The target is small ribosomal subunit protein bS20 from Nitrospirota.

Target sequence: MPVVHKSTIRRARQSVKRHDRNRATLGALKSLVKKVQAAVAEKKIEDATVSLRQATSALGKAVTKGVMKPNTASRRIARLTLHVNSLSASRS

Starting nanobody, numbered sequentially along its chain: EVQLVESGGGLVQPGRSLTLSCAASGFSSPVKNGGWYRQAPGKQRELVAAIVDDETDYADSVKGRFTISRDNAKNSIYLQMNSLRPEDTALYYCAAAEPGSIHAYWGQGTQVTVSS

Here is the predicted structure of the unmutated complex.
């Protein structure tokens, strides 16, 4: 009778752990994106600027980890930045 | 040098249409990500419409009336404004950034006045 090899069980468990870590990374990123959106909605310029930098850093880390493609991260950064810019003080 | 030049503003009656143009030059690649903003006297600047690659988004106050689009060959971003209302009266600006950058470049603005 065939018996499941220990290396097969180990590889399956490692695949599940990697999937769970990727899901957690995306969840944390989603939370940071929501913080930016909330700060924009509340017109809190400083909070929005800080959250934008945090979200941008998290997007860069997601790309480094292979969880997100570089162009996807760049598009999300652009979208968040456009929204934060509605709060920017006049540069003049 | 990077430049954004808006045009197409004017005085129009309520219910009419206008098309704003934003011509970009000096960017390292054709602009794919940008937006239109407006600011009325005494009010904060508002993001009216955004285009990021092929995705568009709009302020609730303009959904169904305004359309943002991009012409890659002309390196330009447009705002089609239909069913204009007096509350749409504002100075309209376009903004864009280099890919991956949070630094935005701005045009000087074009005035839209909707009055009978």
């Amino acid at each position: 009778m065939p018996v499941v090899h220990k290396s097969t069980i180990r590889r399956a468990r490692q695949s599940v752990k990697r999937h769970d870590r990727n899901r957690a990374t995306l969840g944390a990123l989603k939370s940071l994106v929501k913080k930016v959106q909330a700060a924009v909605a509340e017109k809190k310029i400083e909070d929005a600027t800080v959250s934008l930098r945090q979200a941008t850093s998290a997007l860069g880390k997601a790309v480094t980890k292979g969880v997100m493609k570089p162009n996807t991260a760049s598009r999300r950064i652009a979208r968040l930045t456009l929204h934060v810019n509605s709060l920017s003080a006049s540069r003049s | 040098e990077v430049q954004l030049v808006e045009s197409g503003g004017g005085l129009v009656q309520p219910g009419r249409s206008l098309t704003l143009s934003c011509a970009a030059s000096g960017f390292s690649s054709p602009v794919k990500n940008g937006g239109w903003y407006r600011q009325a006297p005494g009010k904060q600047r508002e993001l009216v419409a955004a285009i990021v690659d092929d995705e568009t988004d709009y302020a609730d106050s303009v959904k169904g009336r305004f359309t943002i689009s991009r012409d890659n060959a002309k390196n330009s971003i447009y705002l089609q404004m239909n069913s204009l209302r007096p509350e749409d009266t504002a100075l309209y600006y376009c903004a864009a950034a280099e890919p991956g950058s949070i630094h935005a470049y701005w045009g000087q603005g074009t005035q839209v006045t909707v009055s009978s």

All structures and outcomes here are computed rather than measured, so every statement about binding is a prediction from a modelled interface.

The first trial, V52I, enlarges a CDR2 valine that rests against the target's Arg75, Ala78 and Arg79. The variant is predicted to bind worse, and the starting design remains the current lead. Ile52 meets the same residues, but the binder's neighbouring Asp53 loses its salt bridge to Arg75, suggesting that the extra bulk disturbs a close fit.

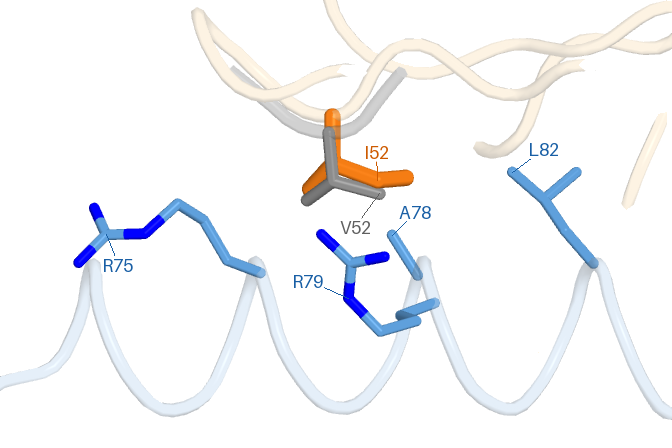
V52I is shown with the old side chain in gray, the new one in orange, and target residues Arg75, Ala78, Arg79 and Leu82 in blue. Throughout, dashed lines are the polar contacts of just the one model drawn; only those that persist from model to model count as bonds in the text.

D53N puts a neutral amide in place of the aspartate that pairs with the target's Arg75. The modelled interface deteriorates sharply. No reliable bound arrangement emerges, so there are no contacts to explain why.

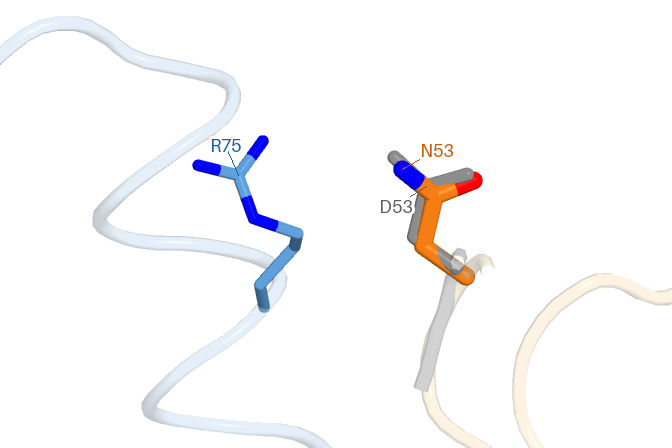
D53N is shown beside the target's Arg75.

In CDR3, G100F adds an aromatic ring to a glycine whose backbone hydrogen bonds to the target's Ser74. Predicted binding is about the same, and the replacement is not kept. Phe100 lies against the target's Pro70, Ala73, Ser74 and Ile77, and this packing may merely offset the lost hydrogen bond.

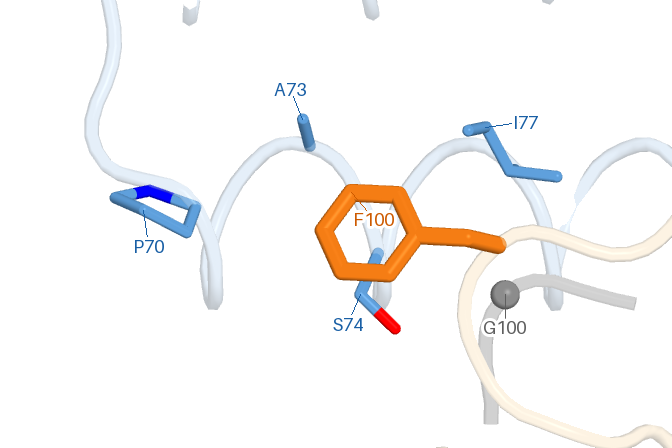
G100F is shown with target residues Pro70, Ala73, Ser74 and Ile77.

D53G removes the side chain that bridges to the target's Arg75. It is predicted to be harmless, though the current lead stays. Gly53 only grazes Arg75, while the binder's Asp57 gains a possibly compensating hydrogen bond to the target's His83. Loss of charge alone therefore seems unlikely to explain the asparagine result.

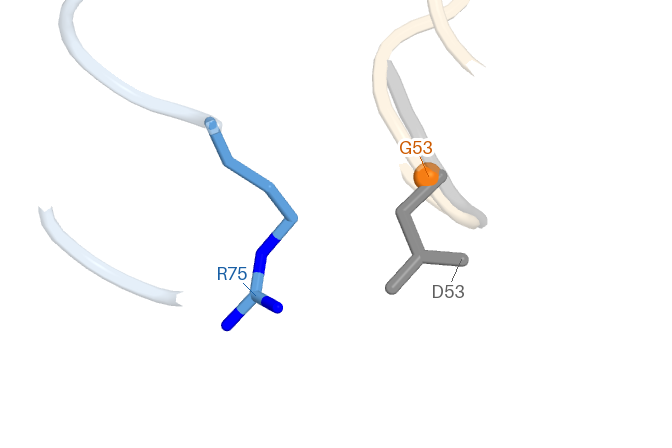
D53G is shown beside the target's Arg75.

V52E places an acid where valine touches the target's Arg75, Ala78 and Arg79. This is expected to hurt greatly. The binder can no longer be placed with confidence. Despite the nearby arginines, the site may be too enclosed for a carboxylate, which is costly to strip of water.

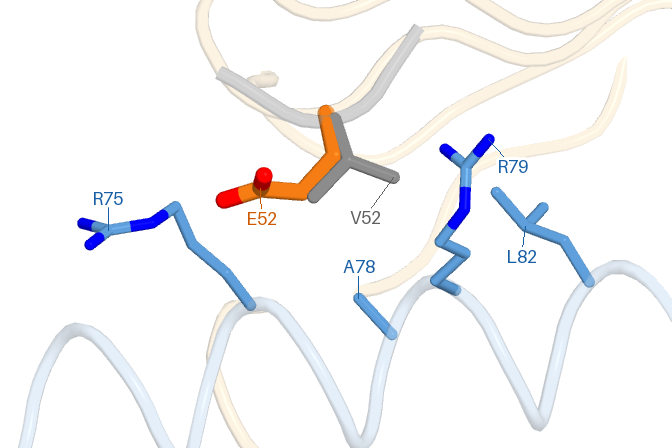
V52E is laid onto the earlier design's pose, with target residues Arg75, Ala78, Arg79 and Leu82.

G35E replaces a CDR1 glycine that just brushes the target's Leu82. It is predicted to destabilize the complex severely. No dependable pose results, plausibly because a long, charged side chain finds little room beside that leucine.

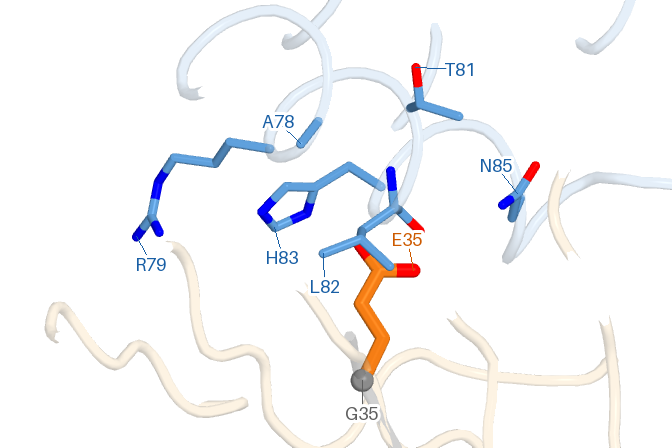
G35E is laid onto the earlier design's pose, near target residues including Ala78, Thr81 and Leu82.

Also in CDR1, N33I exchanges an asparagine lying against the target's Ala78 for a branched hydrocarbon. The variant is predicted to bind far worse. Its position on the target is uncertain, which leaves the cause open.

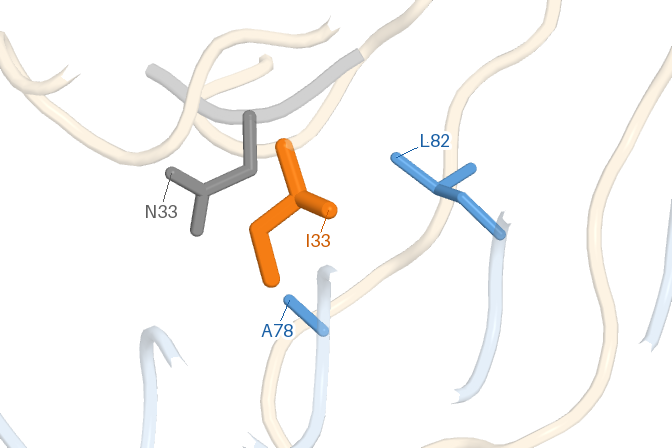
N33I is shown with the target's Ala78 and Leu82.

D57E lengthens a CDR2 acid that scarcely reaches the target's Arg79 and His83. The modelled interface improves, and this variant becomes the current lead. Glu57 forms a salt bridge with Arg79 and a hydrogen bond with His83. Since the charge is unchanged, the gain probably comes from the reach of an extra methylene group.

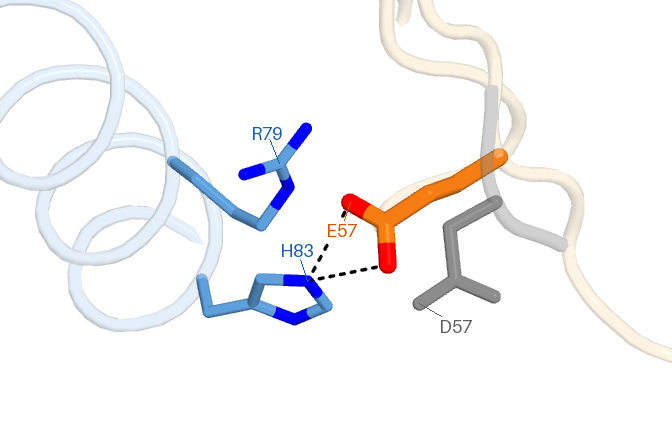
D57E is shown with the target's Arg79 and His83.

G100P puts a rigid ring at the glycine whose backbone bonds to the target's Ser74. The replacement is expected to help and joins Glu57 in the current lead. Pro100 gives up that bond and only skims the target's Thr56 and Ile77, but the binder's Ala97 now settles against Ala78, Thr81 and Leu82 of the target. Proline may hold CDR3 in a favorable shape, outweighing a lost contact between the binder's Tyr37 and the target's Asn85.

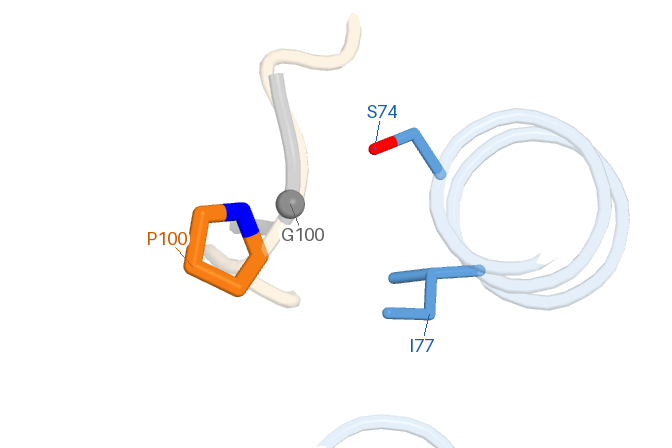
G100P is shown with the target's Ser74 and Ile77.

D53E extends the acid paired with the target's Arg75. The modelled interface is essentially unchanged, and aspartate is retained. Glu53 keeps both the packing and the salt bridge, so added length seems to offer little where the partner is already within reach.

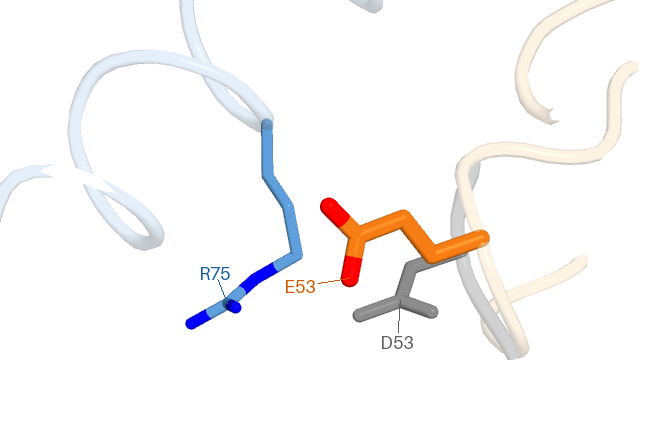
D53E is shown beside the target's Arg75.

E57K reverses the charge of the residue that engages the target's Arg79 and His83. It is predicted to be very harmful. Lys57 finds no lasting partner, and in the binder's framework, Arg45 loses its hydrogen bond to the target's Asn85 backbone and Leu47 parts from His83. Repulsion from Arg79 probably replaces attraction and loosens the surrounding interface.

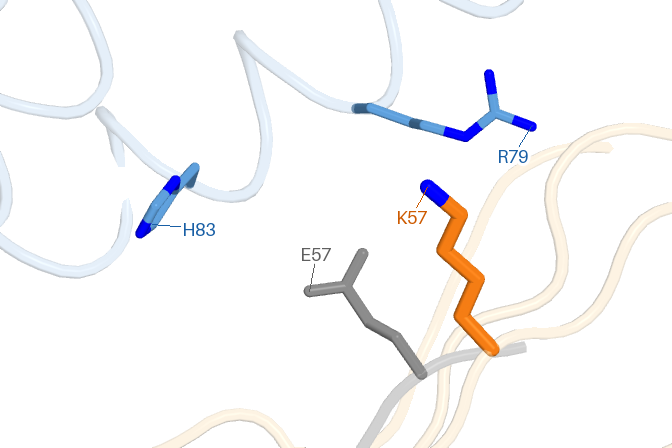
E57K is shown with the target's Arg79 and His83.

N33E brings a longer, charged side chain to the asparagine site against the target's Ala78. The modelled interface deteriorates greatly, and no trustworthy pose remains. Taken with the isoleucine result, this suggests that the site favors asparagine's particular size and neutral polarity.

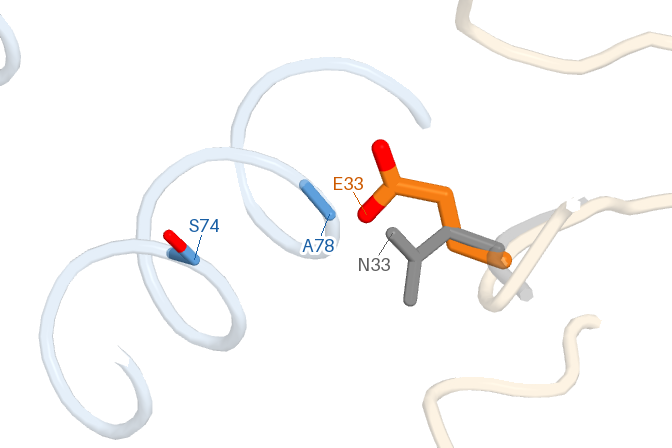
N33E is laid onto the earlier design's pose, with the target's Ser74 and Ala78.

A97H sets an imidazole ring where a CDR3 alanine nestles against the target's Ala78, Thr81 and Leu82. The variant is predicted to bind worse. His97 keeps Ala78 and Thr81 but loses Leu82, and the target's Asn85 regains the binder's Tyr37 while losing its Ala104. The ring may be too large for the loop to lie close to the helix.

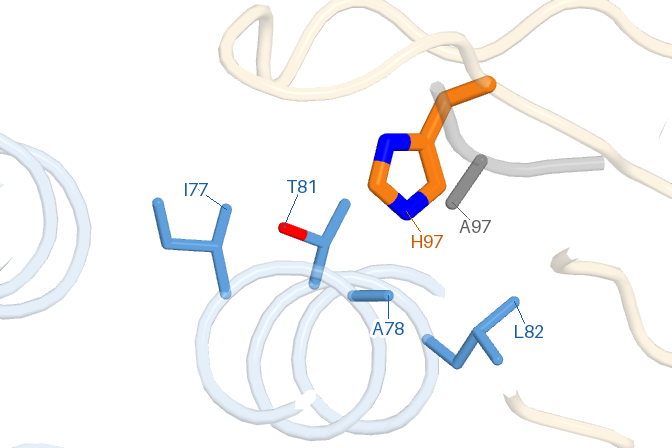
A97H is shown with target residues Ile77, Ala78, Thr81 and Leu82.

A104L enlarges another CDR3 alanine, this one touching the target's Asn85. It is predicted to stabilize the complex and is carried into the current lead. Leu104 spans the target's Thr81, Leu82 and Asn85. Elsewhere in the binder, Tyr37 returns to Asn85 and Leu47 meets Leu82, while Ala97 gives up Thr81 and Leu82. Leucine appears to cover this patch more effectively than the alanines can.

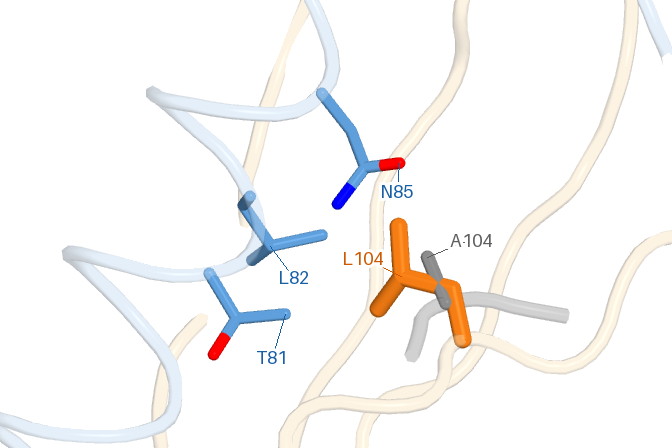
A104L is shown with the target's Thr81, Leu82 and Asn85.

G35Y introduces a large aromatic group at the glycine in faint contact with the target's Leu82. This is expected to hurt. The binder adopts a different pose, with Tyr35 just brushing the target's Ser74. As with glutamate here, lack of space is a likely cause.

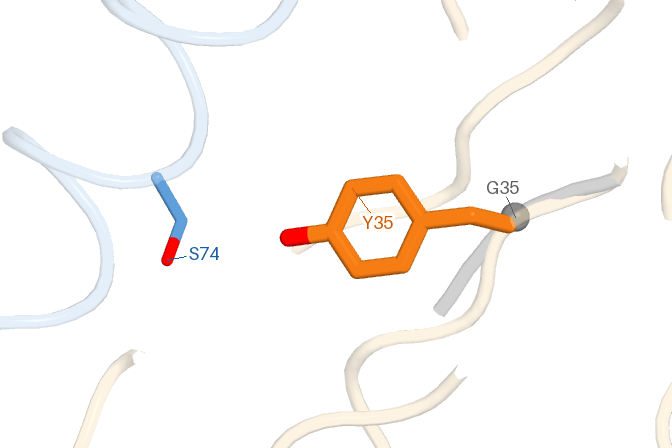
G35Y is shown near the target's Ser74, with the old binder laid onto the new pose.

N33I is now tried on the current lead, where the asparagine still rests against the target's Ala78. It is predicted to destabilize the complex greatly. Ile33 keeps that contact, and the binder's Arg45 gains a hydrogen bond to the target's Ser88 backbone. In CDR3, however, Ala97 leaves Ala78 and Pro99 leaves the target's Ser74 and Ile77. Asparagine may help seat that loop, a role that neither isoleucine nor glutamate seems to fill.

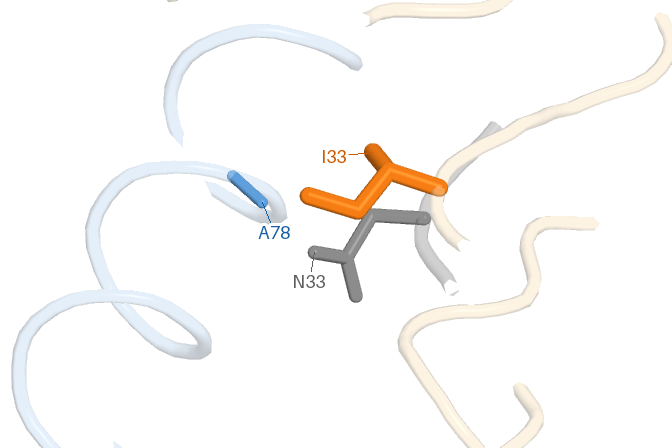
N33I is shown beside the target's Ala78.

The best design overall combines D57E, G100P and A104L. It is predicted to bind far better than the starting nanobody, although its interface is modelled with only moderate confidence.

Final sequence: EVQLVESGGGLVQPGRSLTLSCAASGFSSPVKNGGWYRQAPGKQRELVAAIVDDETEYADSVKGRFTISRDNAKNSIYLQMNSLRPEDTALYYCAAAEPPSIHLYWGQGTQVTVSS

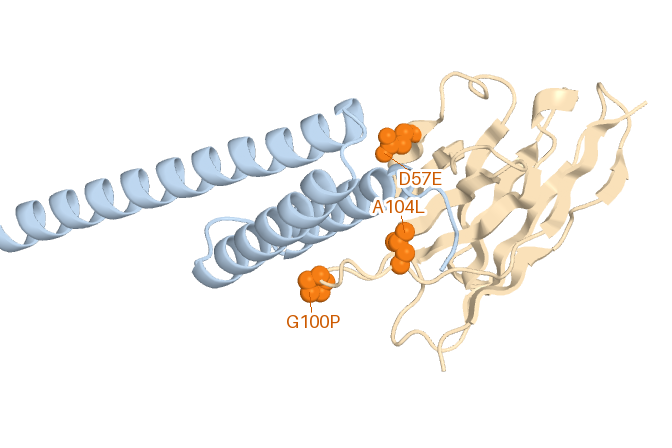
The whole final complex is shown with the target in pale blue, the binder in pale orange, and side chains that differ from the start as orange spheres.

The predictions favor a binder that follows the changing chemistry of the target's helix from Ser74 to Leu87. The basic Arg75 and Arg79 are met by CDR2 acids at positions 53, 55 and 57. Position 57 does best with glutamate's length and charge, whereas position 53 accepts aspartate, glutamate or glycine but, for unclear reasons, not asparagine.

Around the target's Ala78 and Leu82, the models prefer compact binder residues: Asn33, Gly35, Val52 and Ala97. Hydrophobic bulk is favored at position 104, and proline at 100, probably for loop shape. The framework's Tyr37, Arg45, Leu47 and Trp106 complete the contact around the target's Leu82 to Ser86, though no trial tests them.

The predictions argue against lysine at binder position 57, large side chains at 35 and 97, and isoleucine or glutamate at 33 and 52. Added size is expected to help where it reaches a suitable partner, and to hurt where the surfaces already appear to fit closely.